Student: How does a binder grip a site that mixes acidic side chains with oily ones? The target is a DUF4325 domain-containing protein from Nostocales, and the binder is a helical miniprotein of 82 residues.

Target sequence: MNRFIFPTAQSENTVTVCITDVLGDKFCVVCEDGKRVYEHIAAVFNAGKRVRLSFKNGEDITSAFLAEAFFRLYANYPEELVDTSLSIADVNSDDAADIECIIQDVKDFLKNPQRFRDAIVAVMGEDSL

Starting binder sequence: MRRRRELKRKLYKILQKPNFEVDVDELVEVLREELSEEIIEKVKRLVEEMREIAERLGEGAFNQYFASKYIVEFIIEKLEKQ

The predicted pose of the binder on its target:
């Protein structure tokens, strides 16, 4: 399923969440921004609706911001629900590819988080957890 | 004068590199006026450790996310203790 939908695909059961409106800022850089965006998406999901997440006017979109938002979504909701209920709008093709890579990485982490914990302990010791 | 949010933005952009190939000179330049040489050397050590973790895991955006978040939070903690 192609999650990248352009603005004309609106329905009454879909709520547009504009990232810059949520953040009050065009820069989408820090992890705390990702948490705030997650909270708005989650509220819509809990109301039984779908989300059109709009990147309109956003700048400096980073892995930290994206991964924090998507990690929380996929950790707290069934994978199929997120995949079918979240669409991404107002992104160029390069950003769309980056977002898809991050979503796949989040899914891979959640399937085997012990692998990541083991690597952290091996390099930094158990105190790092 | 200094805004923590703006510093975090700089740090995340420097640290989120493919294969965790961070420009360490750029990182040190940002930190030189913020932290002691001792703490900067610890940050450089963390970069090396995160690269080693990335090698074990076979890369991915999560490694960049985890590594950058860990290092930024360490830096902010040290700034708050000064």
């Amino acid at each position: 399923m192609n999650r990248f939908i352009f603005p004309t695909a609106q329905s009454e059961n879909t709520v547009t969440v504009c990232i810059t409106d949520v953040l009050g800022d065009k820069f989408c850089v820090v992890c705390e921004d990702g948490k705030r965006v997650y909270e708005h998406i989650a509220a819509v999901f809990n109301a039984g609706k779908r989300v059109r997440l709009s990147f309109k006017n956003g700048e400096d979109i980073t892995s930290a911001f994206l991964a924090e938002a998507f990690f929380r979504l996929y950790a707290n909701y069934p994978e199929e629900l997120v995949d079918t209920s979240l669409s991404i709008a107002d992104v160029n093709s390069d950003d769309a590819a980056d977002i898809e890579c991050i979503i796949q990485d989040v899914k891979d982490f959640l399937k085997n988080p012990q692998r990541f914990r083991d690597a952290i302990v091996a390099v930094m010791g158990e105190d790092s957890l | 004068m200094r805004r923590r949010r703006e510093l975090k933005r700089k740090l995340y952009k420097i640290l989120q590199k493919p294969n965790f190939e961070v420009d360490v000179d750029e990182l040190v330049e940002v930190l030189r006026e913020e932290l002691s040489e001792e703490i900067i050397e610890k940050v450089k050590r963390l970069v090396e450790e995160m690269r080693e973790i990335a090698e074990r895991l076979g890369e991915g955006a999560f490694n960049q996310y985890f590594a950058s978040k860990y290092i930024v939070e360490f830096i902010i903690e040290k700034l708050e203790k000064q």

Tutor: Covering oily surface releases water, while burying a charge is costly without a polar partner, so each side chain has to suit its neighbors. All the structures and binding outcomes we discuss are computed, not measured.

Student: The first round is L57->E. Binder L57, in helix 3, rests against target R115, F116 and A119, and its backbone hydrogen-bonds to R115. Is binding worse or better?

Tutor: Far worse, as predicted, and no reliable pose emerges. Glutamate might pair with the arginine, but it probably puts a charge where the target needs nonpolar cover. The starting binder remains the working design.

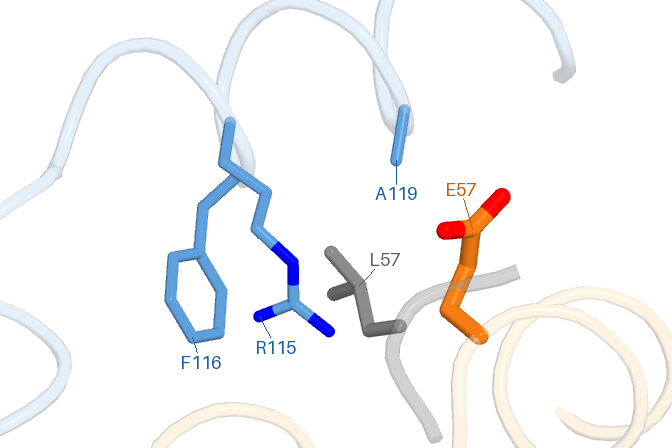
L57->E is laid onto the earlier pose, with the old side chain gray, the new one orange, and target R115, F116 and A119 blue. The close-ups each come from a single predicted structure, whose polar contacts are dashed; the text follows the consensus of the predictions, so the two can differ.

Student: Binder K13 forms a salt bridge with target D60, and binder E49 lies against target V123 and M124. Would it bind better or worse after K13->A/E49->F?

Tutor: Much worse, the prediction says. The binder cannot be placed with confidence, so no contacts explain the loss, and neither mutation can be blamed alone. Both are dropped.

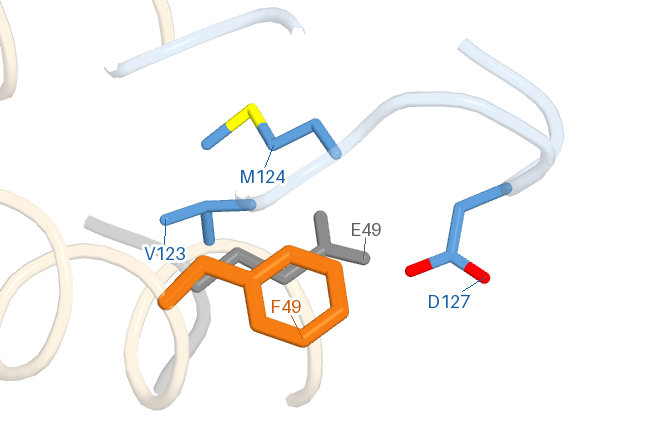
E49->F is shown with target V123, M124 and D127.

Student: Binder E52, in helix 3, touches target V123. What does E52->F do to affinity?

Tutor: It reduces predicted affinity, so glutamate stays. The ring reaches only that same valine, while binder R56 loses it, binder K8 leaves target V30, and binder A61 loses its hydrogen bond to target D105. The bulk may shift the binder's seating.

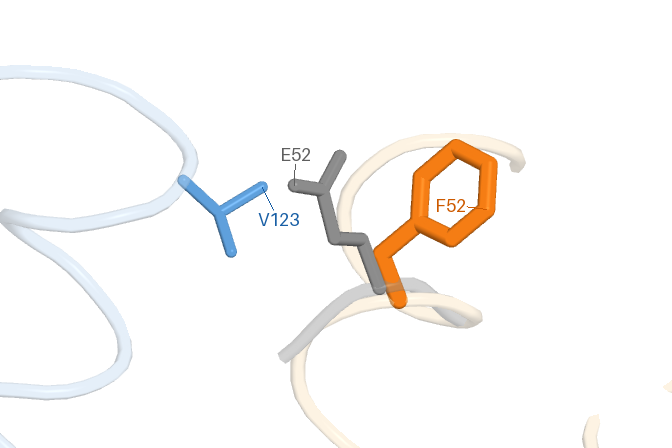
E52->F is shown beside target V123.

Student: Binder F66, in helix 4, sits against target I120. Does F66->D cost us any binding?

Tutor: Yes, a great deal of predicted binding is lost, and we keep phenylalanine. The variant has no dependable pose. Aspartate probably removes oily contact and brings a charge that isoleucine cannot satisfy.

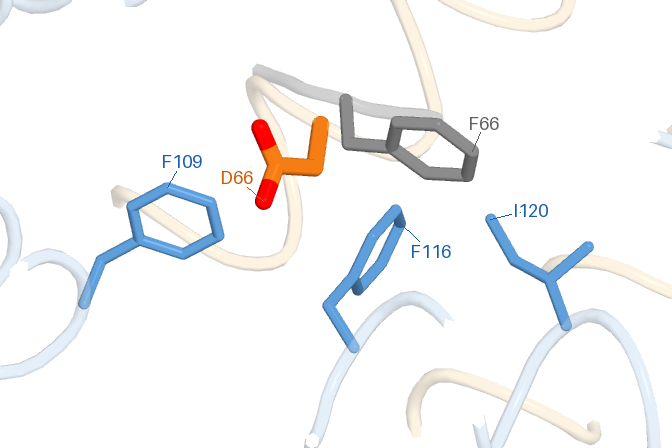
F66->D is shown with target F109, F116 and I120.

Student: Binder K13 pairs with target D60, and binder F62, in helix 4, meets target F109 and F116. Is K13->A/F62->G worth synthesizing for tighter binding?

Tutor: No, it is expected to bind worse, and its placement is uncertain. Glycine removes the ring and may loosen the helix, but the lost lysine could matter too. Neither mutation is kept.

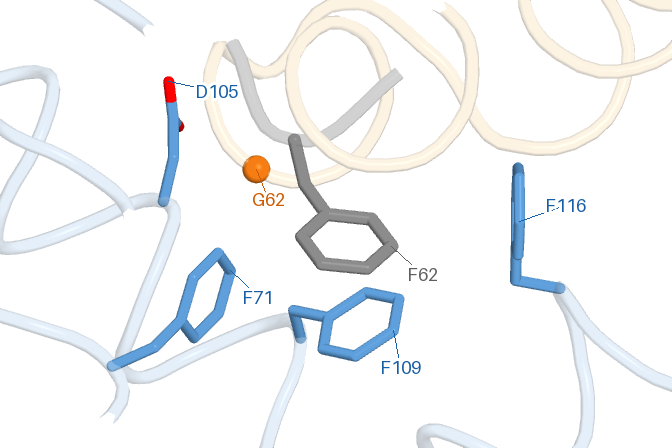
F62->G is shown with target F71, D105, F109 and F116.

Student: Binder R9, in helix 1, leans on target V29. Is binding worse or better with R9->I?

Tutor: Better, by the prediction, and I9 joins the working design. Isoleucine touches the same loop valine. A compact nonpolar side chain plausibly suits it, though no new partner explains the gain.

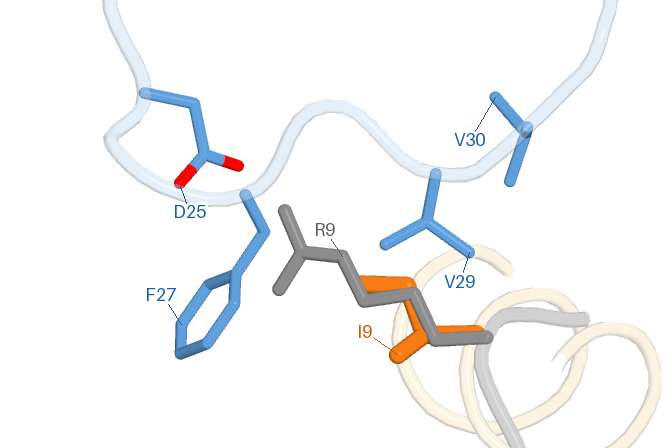
R9->I is shown with target D25, F27, V29 and V30.

Student: Binder K13, one turn along, lies against target D60 and makes that salt bridge. Would it bind better or worse after K13->L?

Tutor: Far better in the model, so L13 is carried forward. Leucine still touches target D60 and also reaches V29, while binder Q16 loses contact with target A64. Covering the valine probably outweighs a salt bridge that has to compete with water.

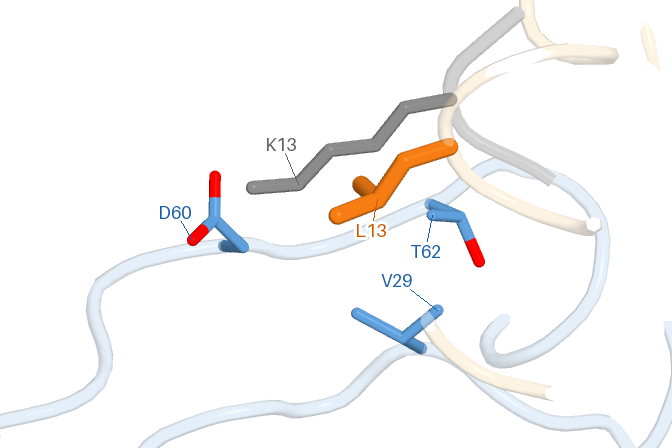
K13->L is shown with target V29, D60 and T62.

Student: In helix 1, binder K8 pairs with target E32, and binder Y12 covers target V29, V30, C31 and A64. What does K8->N/Y12->G do to affinity?

Tutor: It sharply reduces computed affinity, and the pair is discarded. Asparagine touches target V30 without the salt bridge, and glycine only grazes target V29. Losing the broad ring is a likely cause, but this round cannot separate the mutations.

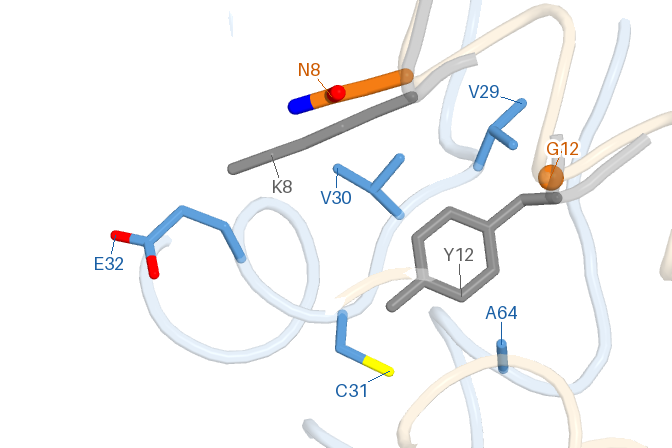
K8->N/Y12->G is shown with target V29, V30, C31, E32 and A64.

Student: Binder F62 now nestles among target F71, D105, V106 and F109. Does F62->L cost us anything?

Tutor: Yes, predicted binding falls, so F62 stays. Leucine keeps the other partners but misses target F71, and binder F66 shifts from target I120 to F109. This aromatic pocket seems to need the reach of a ring.

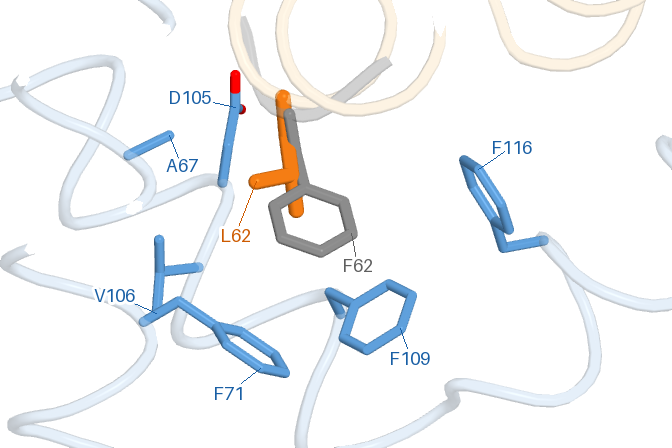
F62->L is shown with target F71, D105, V106, F109 and F116.

Student: Back to binder Y12, spread over target V29, V30, C31 and A64. Is Y12->L worth making for tighter binding?

Tutor: No, it is predicted to bind far worse, and tyrosine stays. Leucine holds only target V30 and A64, and binder L13 loses target V29 as well. Together with the glycine variant, this suggests that the ring's breadth matters beyond simple oiliness.

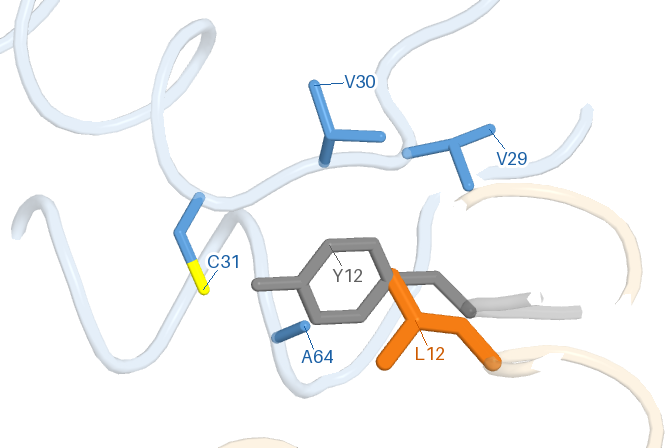
Y12->L is shown with target V29, V30, C31 and A64.

Student: Binder Y70, in helix 4, touches target M124. Is binding worse or better with Y70->Q?

Tutor: Neither; predicted binding is about unchanged, and we retain Y70. Glutamine makes no lasting target contact. Binder E49, M50 and I53 also cover that methionine, which may make this ring dispensable.

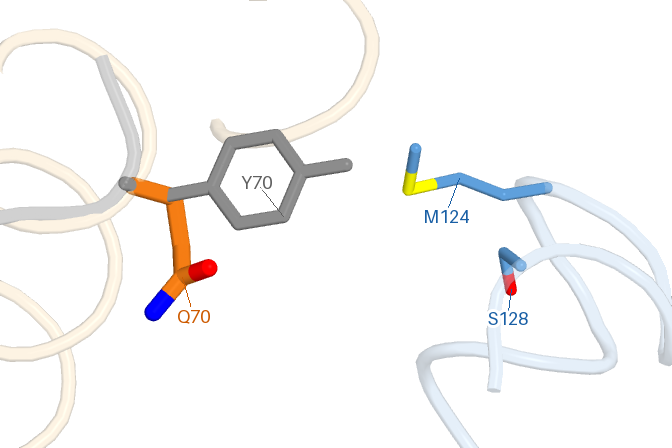
Y70->Q is shown with target M124 and S128.

Student: Binder Q16, in a loop, touches target T62 and hydrogen-bonds to the backbone and side chain of target S63. Binder Q64, in helix 4, just brushes that serine. Would it bind better or worse after Q16->D/Q64->I?

Tutor: Better, as modelled, and both enter the working design. Aspartate preserves those contacts, while isoleucine settles against target S63. A negative charge may suit the start of that target helix, and isoleucine may shelter the hydrogen bonds, but neither mutation is tested alone.

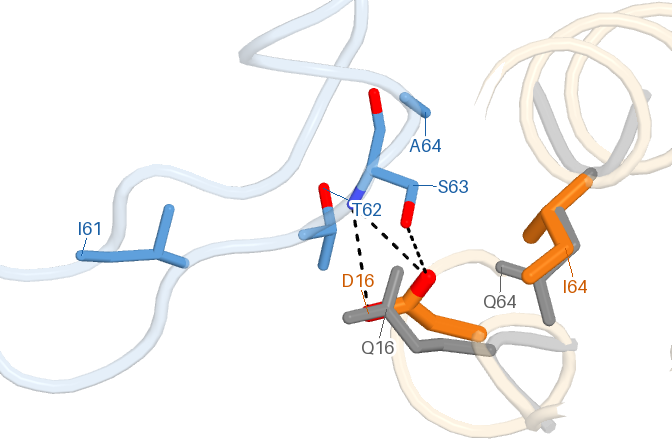
Q16->D/Q64->I is shown with target I61, T62, S63 and A64.

Student: Binder I9 rests on target V29. What does the reversal I9->R do to affinity?

Tutor: It leaves predicted affinity about where it is, so I9 stays. Arginine touches target F27 and V29 and forms a salt bridge with D25. Isoleucine's earlier advantage apparently depends on context, perhaps because binder L13 now helps cover the valine.

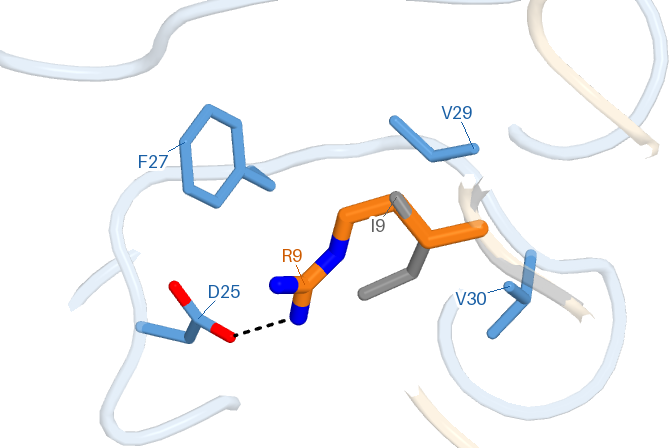
I9->R is shown with target D25, F27, V29 and V30.

Student: Binder R5, in helix 1, forms salt bridges with target D25 and D33. Does R5->Y cost us binding?

Tutor: No, computed binding holds, though without a gain we keep R5. Tyrosine lies against target V30 and D33 and hydrogen-bonds to the latter, and binder I9 picks up target V30. These contacts may offset the lost charge pairs.

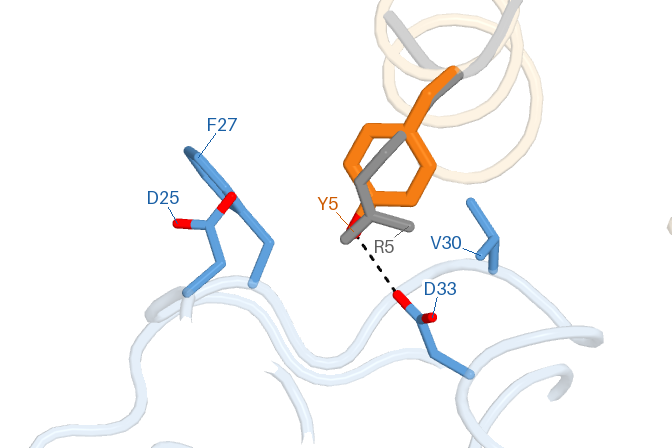
R5->Y is shown with target D25, F27, V30 and D33.

Student: Binder A61, early in helix 4, touches target I102, and its backbone hydrogen-bonds to target D105. Is A61->P worth synthesizing for a tighter grip?

Tutor: Probably not; predicted binding looks unchanged, and alanine stays. Proline touches target C101, I102 and D105 but has no backbone hydrogen to donate. The backbone of binder F62 bonds to target D105 instead, which may compensate.

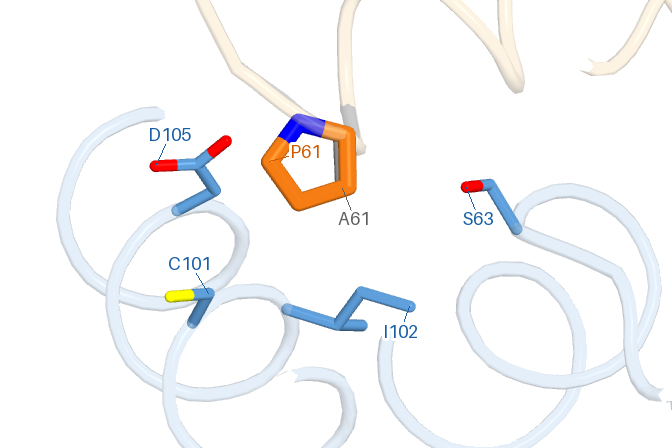
A61->P is shown with target S63, C101, I102 and D105.

Student: Binder N63, also in helix 4, scarcely reaches target F116. Is binding worse or better with N63->V?

Tutor: Neither; it is predicted to be similar, so asparagine stays. Valine does sit against that ring, but binder L57 and F62 already touch it, perhaps leaving little to gain.

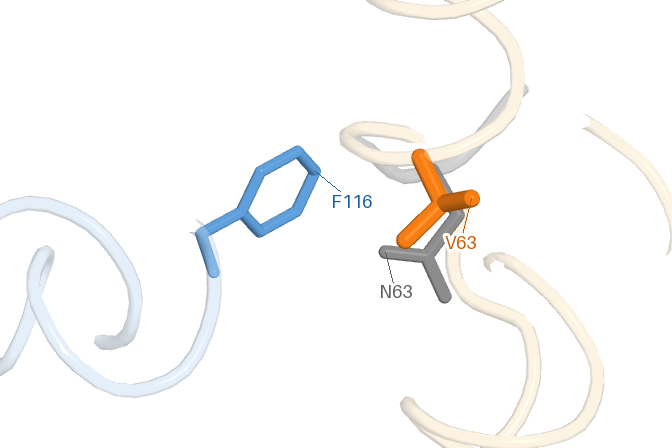
N63->V is shown beside target F116.

Student: Which design is best overall?

Tutor: The one carrying R9->I/K13->L/Q16->D/Q64->I. It is predicted to bind far better than the start, with a confidently modelled interface.

Final binder sequence: MRRRRELKIKLYLILDKPNFEVDVDELVEVLREELSEEIIEKVKRLVEEMREIAERLGEGAFNIYFASKYIVEFIIEKLEKQ

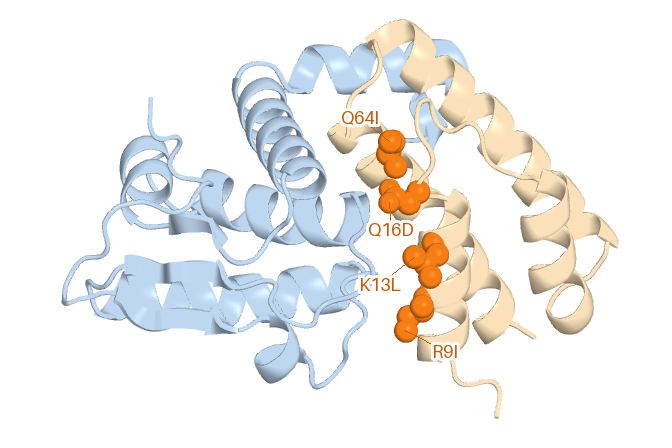
The final complex shows the target in pale blue and the binder in pale orange, with side chains that differ from the start as orange spheres.

Student: So what does this target want from a binder?

Tutor: The predictions favor well-fitted nonpolar cover, even beside acidic residues. In binder helix 1, that means a broad ring at Y12 over target V29, V30, C31 and A64, with leucine at binder position 13. They also favor aromatic binder F62 among target F71, F109 and F116, and oily binder L57 and F66 against the target helix bearing A119 and I120.

Around target S63, they favor binder D16 and I64 as a pair, a hydrogen-bond acceptor with a nonpolar neighbor. Binder I53 covers the oily patch around target V123, and binder Y65 and K69 give target E68 polar partners, though no round tests these positions.

Binder positions 5, 9, 61, 63 and 70 tolerate the alternatives tried. The predictions argue against acids at binder positions 57 and 66, smaller side chains at 12 and 62, and phenylalanine at 52, where extra oily bulk finds no new partner.